A site built from helices and the loops between them poses a mixed chemical problem: a binder has to cover nonpolar side chains while finding partners for the polar groups it takes out of water. Here the site belonged to a MarR family transcriptional regulator from Paenibacillus, and the binder was an 87-residue minibinder. Nothing below was measured; all structures and outcomes were predicted.

Target sequence: MHEEGTTTERLMRAFKLFNKAEWHRRSIEGHKPSELHVMMVLIRSMKREKQGLMVSEISNMLHVTSPTITQLIKGMESKGLVTRNADPEDRRVIRIALTDKGIAVTKKAKAVMTEYFNGLIEYLGEEDSEKLAGLLTKVHTYFQDNPPIPWREIEKRTSGDDHE

Starting binder: METFEEILERAKTPKELLFLLEDRPDLDEEFKKTLDQMLFAMFFFGDEISPEERRSFFERFARIAEDDPEIREKFEAFKAAFERLSQ

Here is the predicted structure of the unmutated complex.
Amino acid sequence: MHEEGTTTERLMRAFKLFNKAEWHRRSIEGHKPSELHVMMVLIRSMKREKQGLMVSEISNMLHVTSPTITQLIKGMESKGLVTRNADPEDRRVIRIALTDKGIAVTKKAKAVMTEYFNGLIEYLGEEDSEKLAGLLTKVHTYFQDNPPIPWREIEKRTSGDDHE
Amino acid sequence: METFEEILERAKTPKELLFLLEDRPDLDEEFKKTLDQMLFAMFFFGDEISPEERRSFFERFARIAEDDPEIREKFEAFKAAFERLSQ
């Protein structure tokens, strides 16, 4: 039975099953994951009233070097996904913004993922889905604040070794 | 075209490594699909791949490489580079 065992055993088993799950395997045909990373950063900047981002800002937000971002932007520009605009306050500054096509592609990518999670919510029910989101957030916070102890320290505690 | 080995040496972060290896014609299709999945995980759930997630992905790469020495060579080199950059 899936529900047999101590709470510890049940929780460990659940984490193992979750790690094996392919829930994150969905891909979006026709567009590279790297392009989606850039487009998501750009679409978020539009909400903060910025007129696009400089390559250096994209580089910092994505943790990818500026030369790599520049090369990616060239390919995306040739596909009509982004455009280079002069900053209205300093024409020497170039900002990268989504085109209408880029916005449409980004929204479609978000809709596909939303549809995938809506299927999960339908399966679990809304109340259980909200509880799960809250519990996962708590689990994340716990492990962030309480990093795993090294195996050697666990071995010392269980072996009765008083050496520290 | 920049070689697989040159990319492994040049990348400065785990995400950049994945960006640079994306859609390369010289990589096995299942290998590329697994790299894409790592990038999608970073896209939806954060830039860092936990040690547990990393182990899960590496087990998948190992299965892909099981019967192909050329794929195994690329996987071992990729794994070493990814682990170095994840420090």
């Amino acid at each position: 039975m899936h529900e047999e065992g101590t709470t510890t055993e049940r929780l460990m088993r659940a984490f193992k099953l979750f790690n094996k799950a392919e829930w994150h395997r969905r891909s979006i045909e026709g567009h590279k994951p790297s392009e989606l990373h850039v487009m998501m950063v750009l679409i978020r900047s539009m909400k903060r009233e910025k007129q696009g981002l400089m390559v250096s800002e994209i580089s910092n937000m994505l943790h990818v070097t500026s030369p790599t971002i520049t090369q990616l932007i060239k390919g995306m520009e040739s596909k009509g996904l982004v455009t280079r605009n002069a900053d209205p306050e300093d024409r020497r500054v170039i900002r990268i913004a989504l085109t209408d096509k880029g916005i449409a592609v980004t929204k479609k990518a978000k809709a596909v993922m939303t549809e995938y999670f809506n299927g999960l919510i339908e399966y679990l029910g809304e109340e259980d889905s909200e509880k799960l989101a809250g519990l996962l957030t708590k689990v994340h916070t716990y492990f962030q604040d309480n990093p795993p102890i090294p195996w050697r320290e666990i071995e010392k505690r269980t072996s009765g070794d008083d050496h520290e | 075209m920049e070689t697989f080995e040159e990319i492994l040496e040049r990348a400065k972060t785990p995400k950049e490594l994945l960006f640079l290896l994306e859609d390369r014609p010289d990589l096995d299709e299942e290998f590329k699909k697994t790299l894409d999945q790592m990038l999608f995980a970073m896209f939806f759930f954060g830039d860092e791949i936990s040690p547990e997630e990393r182990r899960s992905f590496f087990e998948r790469f190992a299965r892909i490489a099981e019967d192909d020495p050329e794929i195994r060579e690329k996987f071992e080199a990729f794994k070493a580079a990814f682990e170095r950059l994840s420090q």

Each trial placed mutations on the template, meaning the best binder up to that point.

## Trial 1: E22→V

There was reason to expect that E22→V made binding much weaker. The binder's loop glutamate had rested against target K32 and S34, hydrogen bonding to the serine's backbone and side chain. Valine's side chain cannot make such bonds, which may be why the variant had no reliable placement. The starting design remained the template.

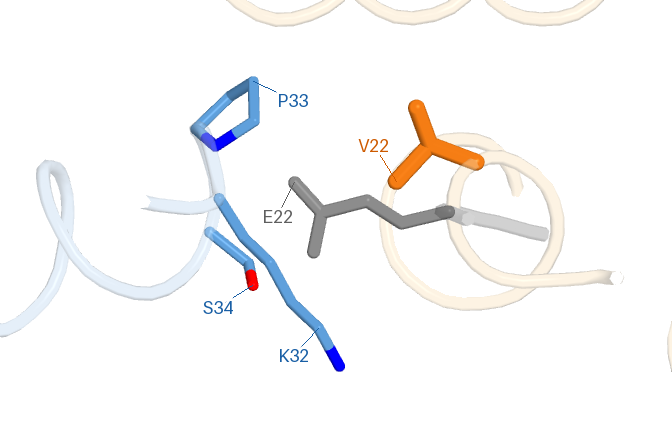
E22→V overlaid on the earlier pose, with the old side chain gray, the new one orange, and target K32, P33 and S34 blue. Throughout, dashed lines are the polar contacts of just the one model drawn; some don't hold up in repeat predictions, and the text doesn't count them.

## Trial 2: R10→Q/E16→W

In the R10→Q/E16→W variant, the predicted hold on the target was far weaker, and it was dropped. Binder R10 had only grazed target T68, whereas E16, on helix 2, lay against V64 and hydrogen bonded to T65 and T68. No convincing complex emerged. Losing those bonds seemed the likelier cause, though the mutations were not separated.

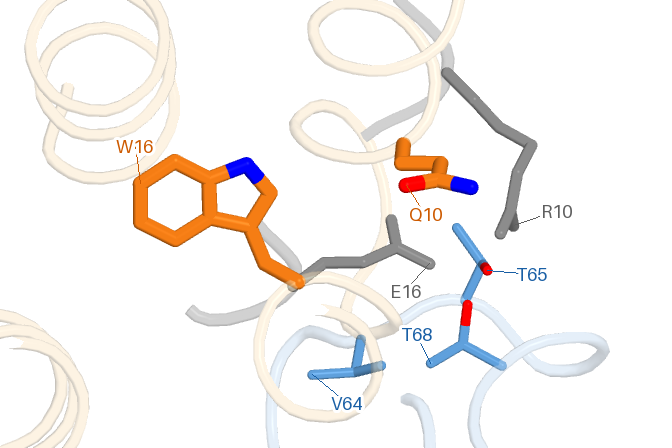
R10→Q/E16→W overlaid on the earlier pose, beside target V64, T65 and T68.

## Trial 3: E52→F

The model suggested that E52→F enhanced recognition of the target. On binder helix 4, a hydrogen bond to target N19 gave way to ring packing against the same residue, while binder F40 lost contact with target L36. Burying more nonpolar surface may have paid for those losses. This variant became the template.

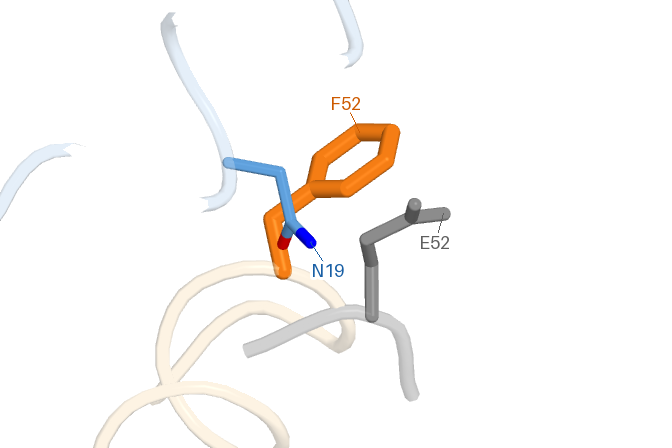
E52→F beside target N19.

## Trial 4: R55→E

On this prediction, R55→E would leave binding about the same. Neither side chain at this helix 4 position engaged the target steadily. Binder E59 gained a salt bridge to target K16 while binder F52 came away from target N19, changes that perhaps cancelled. The template kept R55.

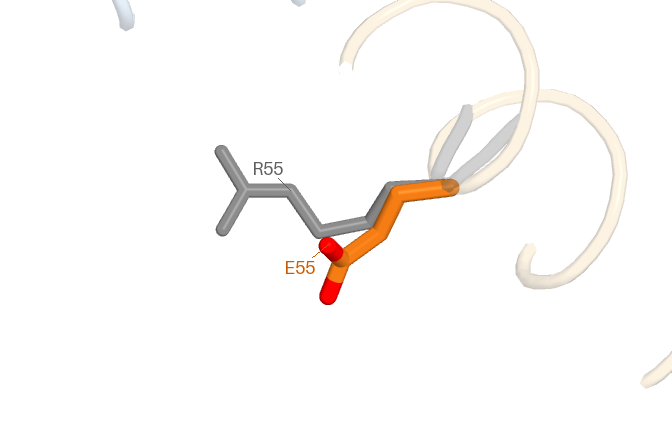
R55→E with the old binder overlaid on the new pose and no target residue near enough to draw.

## Trial 5: E22→W

E22→W was flagged as probably binding far more loosely than the template. Tryptophan cannot accept hydrogen bonds from target S34 as a carboxylate can, a plausible explanation, although the variant's position was too uncertain to read new contacts. It was set aside.

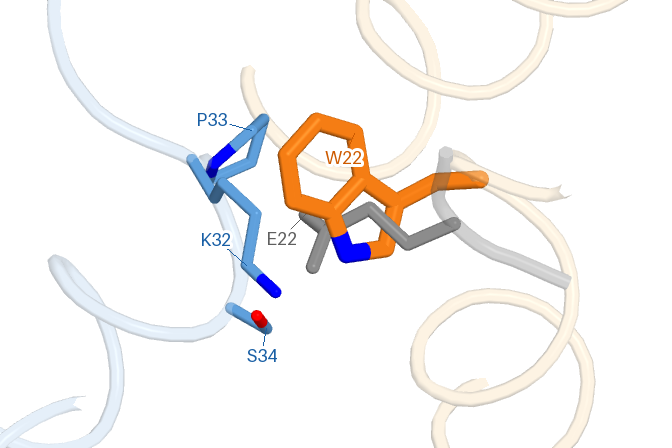
E22→W overlaid on the earlier pose, near target K32, P33 and S34.

## Trial 6: L20→Y/R63→V

For L20→Y/R63→V, the predicted call was sharply reduced binding. The tyrosine on helix 2 kept leucine's contact with target T68 and added a hydrogen bond to T65, but binder K12, T13 and E16 lost their packing against target T65, H63 and T68, respectively. The larger ring may have pried its neighbours away. Binder position 63 made no lasting contact either way, though valine could have unsettled helix 4. Neither mutation was kept.

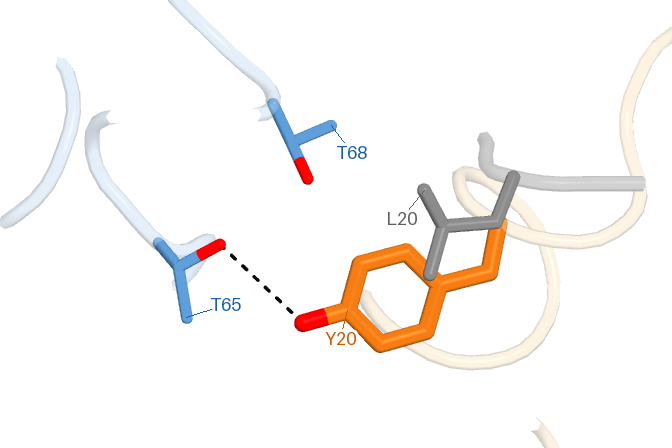
L20→Y beside target T65 and T68.

## Trial 7: E16→T/E22→D

E16→T/E22→D was expected to weaken binding greatly, so the template stood. Both mutations shortened hydrogen-bonding side chains, one facing target T65 and T68, the other S34, and the binder could no longer be placed with confidence. Aspartate preserved the charge but not the reach; how much that mattered could not be told apart from the threonine's effect.

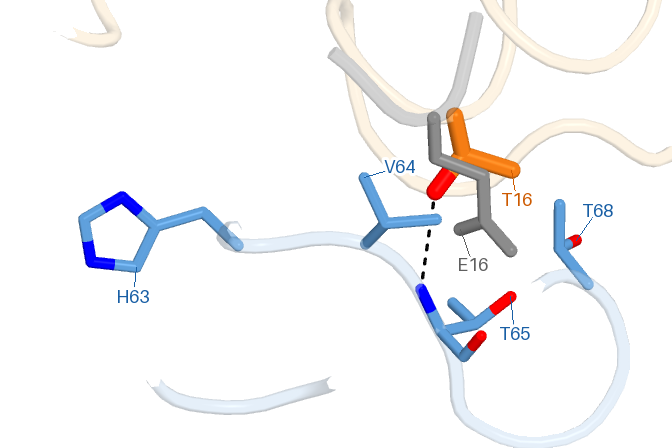
E16→T with target H63, V64, T65 and T68.

## Trial 8: L39→F/A41→S

With L39→F/A41→S, the binder's modelled grip was much weaker. On helix 3, L39 had fitted against target P33, S34 and H37, its backbone hydrogen bonded to H37, while binder A41 touched target H24. The variant gave no trustworthy pose and was discarded. Crowding by the ring, serine's lower helix propensity, or both could have been responsible.

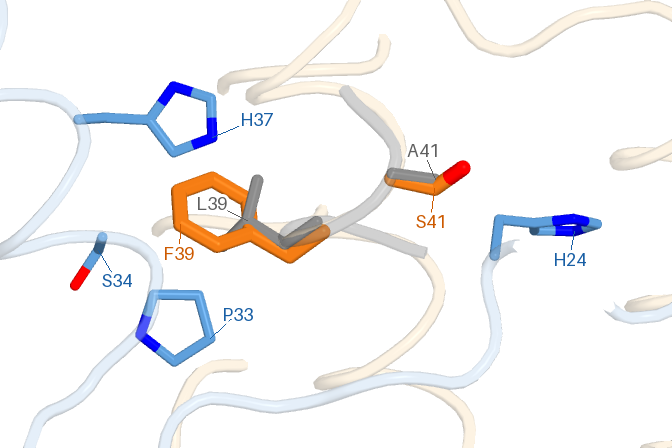
L39→F/A41→S overlaid on the earlier pose, with target H24, P33, S34 and H37.

## Trial 9: K15→N/R55→E

The model suggested that K15→N/R55→E improved recognition, and both mutations entered the template. On helix 2, asparagine kept lysine's hydrogen bond to the target L62 backbone but leaned on H63 instead of H37 and V64. Binder E55 now reached target P150, and binder M42 met target H37. Meanwhile, binder E16 lost its bond to the target T65 backbone, and F52 left target N19. Since R55→E alone had changed little, K15→N probably mattered, by itself or through the pairing.

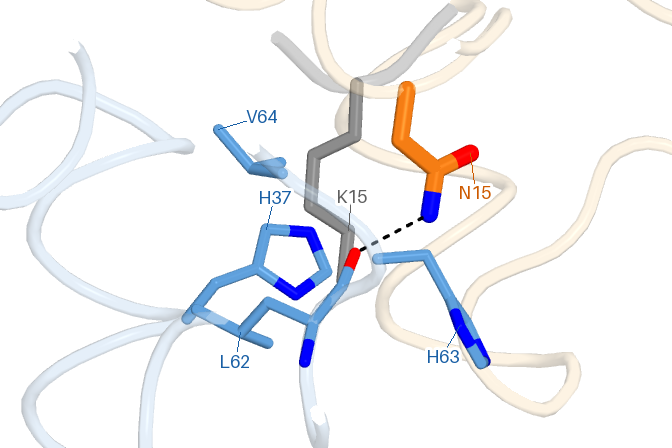
K15→N among target H37, L62, H63 and V64.

## Trial 10: K33→Q/F52→S

On this prediction, K33→Q/F52→S would make binding weaker. Binder F52 had by now settled against target F143 and P148, and serine held no stable contact in its place. Position 33, on binder helix 3, had none before or after, so lost hydrophobic packing was the more plausible cause. The template was retained.

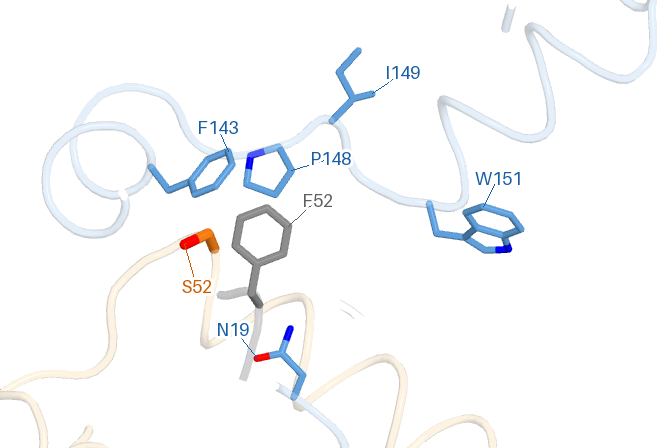
F52→S with target N19, F143, P148, I149 and W151.

## Trial 11: E16→K/F43→V

E16→K/F43→V was flagged in the model as probably far looser than the template, and went no further. Lysine reversed the charge facing target T65 and T68, while valine shrank a loop residue that had covered target L36, H37, M40 and M113. Either could explain why no dependable binding mode appeared.

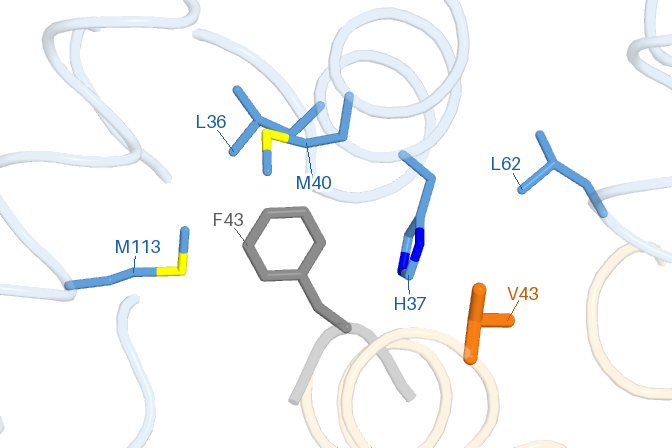
F43→V overlaid on the earlier pose, with target L36, H37, M40, L62 and M113.

## Trial 12: E22→K/F43→W/E59→L

The predicted call on E22→K/F43→W/E59→L was a large loss of binding, leaving the template unchanged. Lysine replaced the partner of target S34 and would bring like charge near target K32. Tryptophan may have overfilled the space by target L36 and M40, whereas binder E59 had merely brushed target K16. With three mutations and no settled pose, blame could not be assigned.

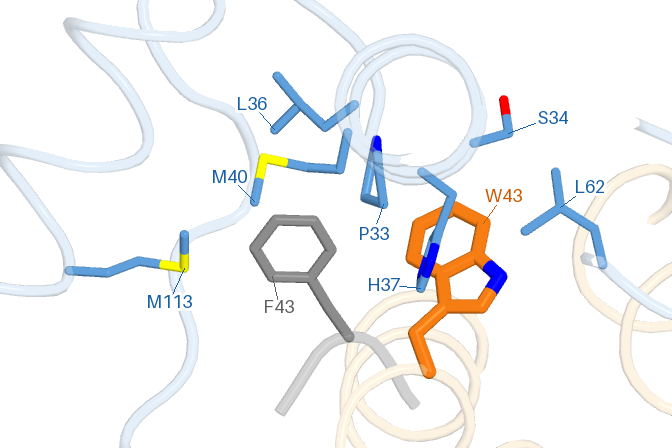
F43→W overlaid on the earlier pose, with target residues including L36, H37, M40 and M113.

## Trial 13: S56→Y

There was reason to expect weaker binding from S56→Y. Like serine, the tyrosine on helix 4 lay against target N19, and it added a hydrogen bond to that residue's backbone. The contacts did not explain the decline. S56 stayed in the template.

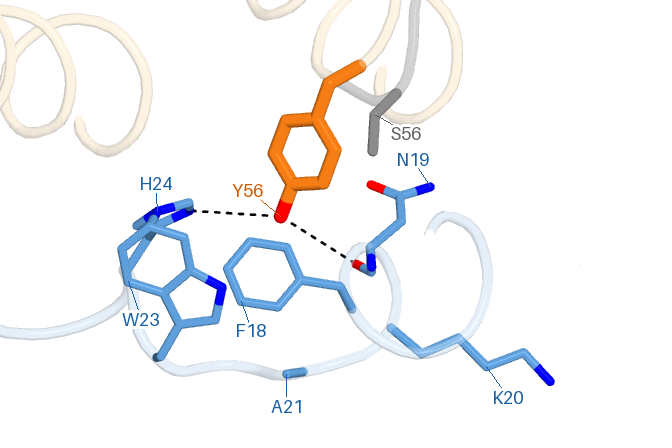
S56→Y near target F18, N19, K20, A21, W23 and H24.

## Trial 14: T13→S

In the T13→S variant, the computed hold on the target was essentially unchanged. This binder loop residue still hydrogen bonded to the target H63 backbone, suggesting that threonine's methyl group was dispensable. Binder E16 regained its bond to the target T65 backbone, and binder N15 slipped off H63. The template kept threonine.

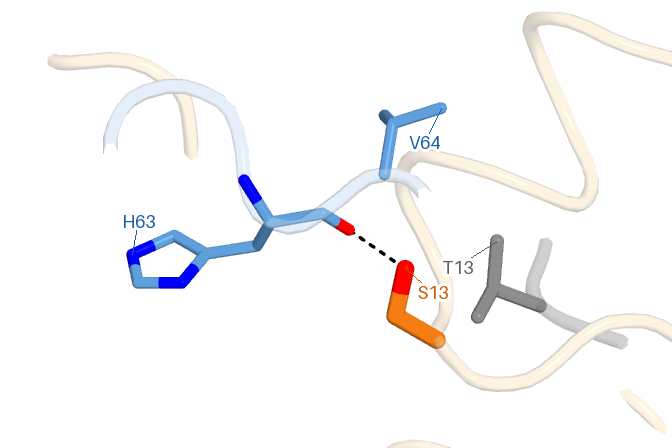
T13→S beside target H63 and V64.

## Trial 15: E22→W

The model suggested that E22→W, now on the updated template, severely hindered recognition. The indole lay on target K32 and P33, but the hydrogen bonds to S34 were gone. Binder F19, L20 and Q37 also parted from target L62, T68 and H24, respectively. Packing apparently could not replace the polar anchor, and E22 stayed.

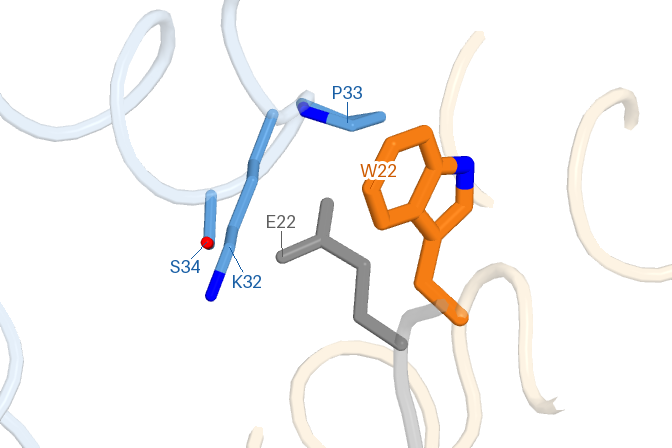
E22→W against target K32, P33 and S34.

## Trial 16: L20→M/F40→G/F43→P

On this prediction, L20→M/F40→G/F43→P would make binding stronger, and it became the template. Methionine only skimmed target T68, where leucine had packed. Glycine on helix 3 gave up target H24 for glancing contact with R26 and P33. In the following loop, proline abandoned target L36, M40 and M113 and scarcely reached H37.

The binder shifted, however, bringing its F44 onto target L36 and H37 and its L39 onto target S34, while binder N15, Q37 and F44 left target H63, H24 and F117, respectively. Removing two rings may have let F44 take over the patch vacated by F43, but no single mutation could be credited.

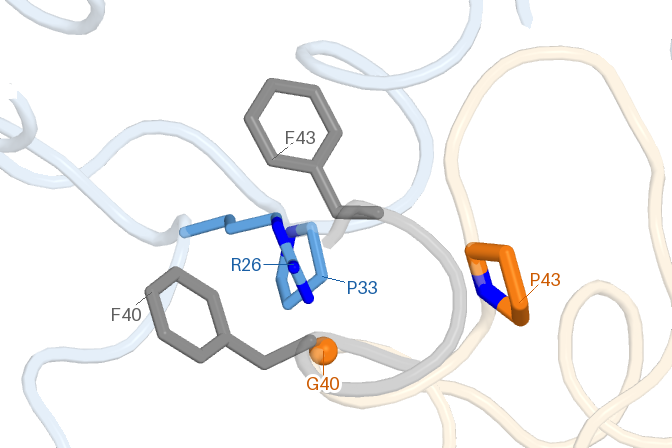
F40→G/F43→P with the old binder overlaid on the new pose, near target R26 and P33.

## The final design

The trial 16 variant was the best overall, predicted to bind far better than the start. It carried K15→N/L20→M/F40→G/F43→P/E52→F/R55→E.

Final binder: METFEEILERAKTPNELLFMLEDRPDLDEEFKKTLDQMLGAMPFFGDEISPFERESFFERFARIAEDDPEIREKFEAFKAAFERLSQ

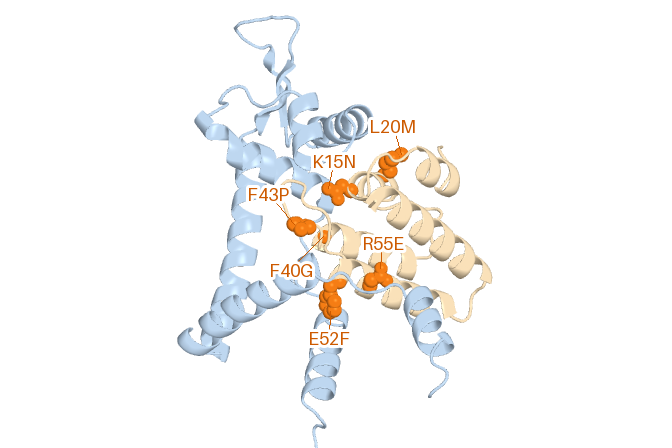
The final complex, with the target pale blue, the binder pale orange, and side chains that differ from the start as orange spheres.

## What the target wanted

The predictions favored glutamates at binder positions 16 and 22, the first hydrogen bonding to target T65 and T68, the second to S34. The evidence was firmest for E22, since E16 was never mutated alone. Small polar residues suited the target backbone at H63 and L62: threonine or serine at binder position 13, and asparagine at 15.

Around these anchors, the favored design supplied nonpolar packing. Binder F19 covered target H37, L62, V64 and L72, and binder L39 fitted against P33 and S34 with its backbone bonded to H37. Binder F44 occupied the target's L36, M40 and M113 patch, with F45 alongside on target V41 and R44. An aromatic ring at binder position 52 met target F15 and F143.

The predictions argued against replacing either glutamate, against tyrosine at binder position 56 and, from combined mutations only, against aromatic rings at 20 or 39. An added hydrogen bond or a larger side chain did not reliably help; the better designs kept the polar anchors while the packing around them rearranged.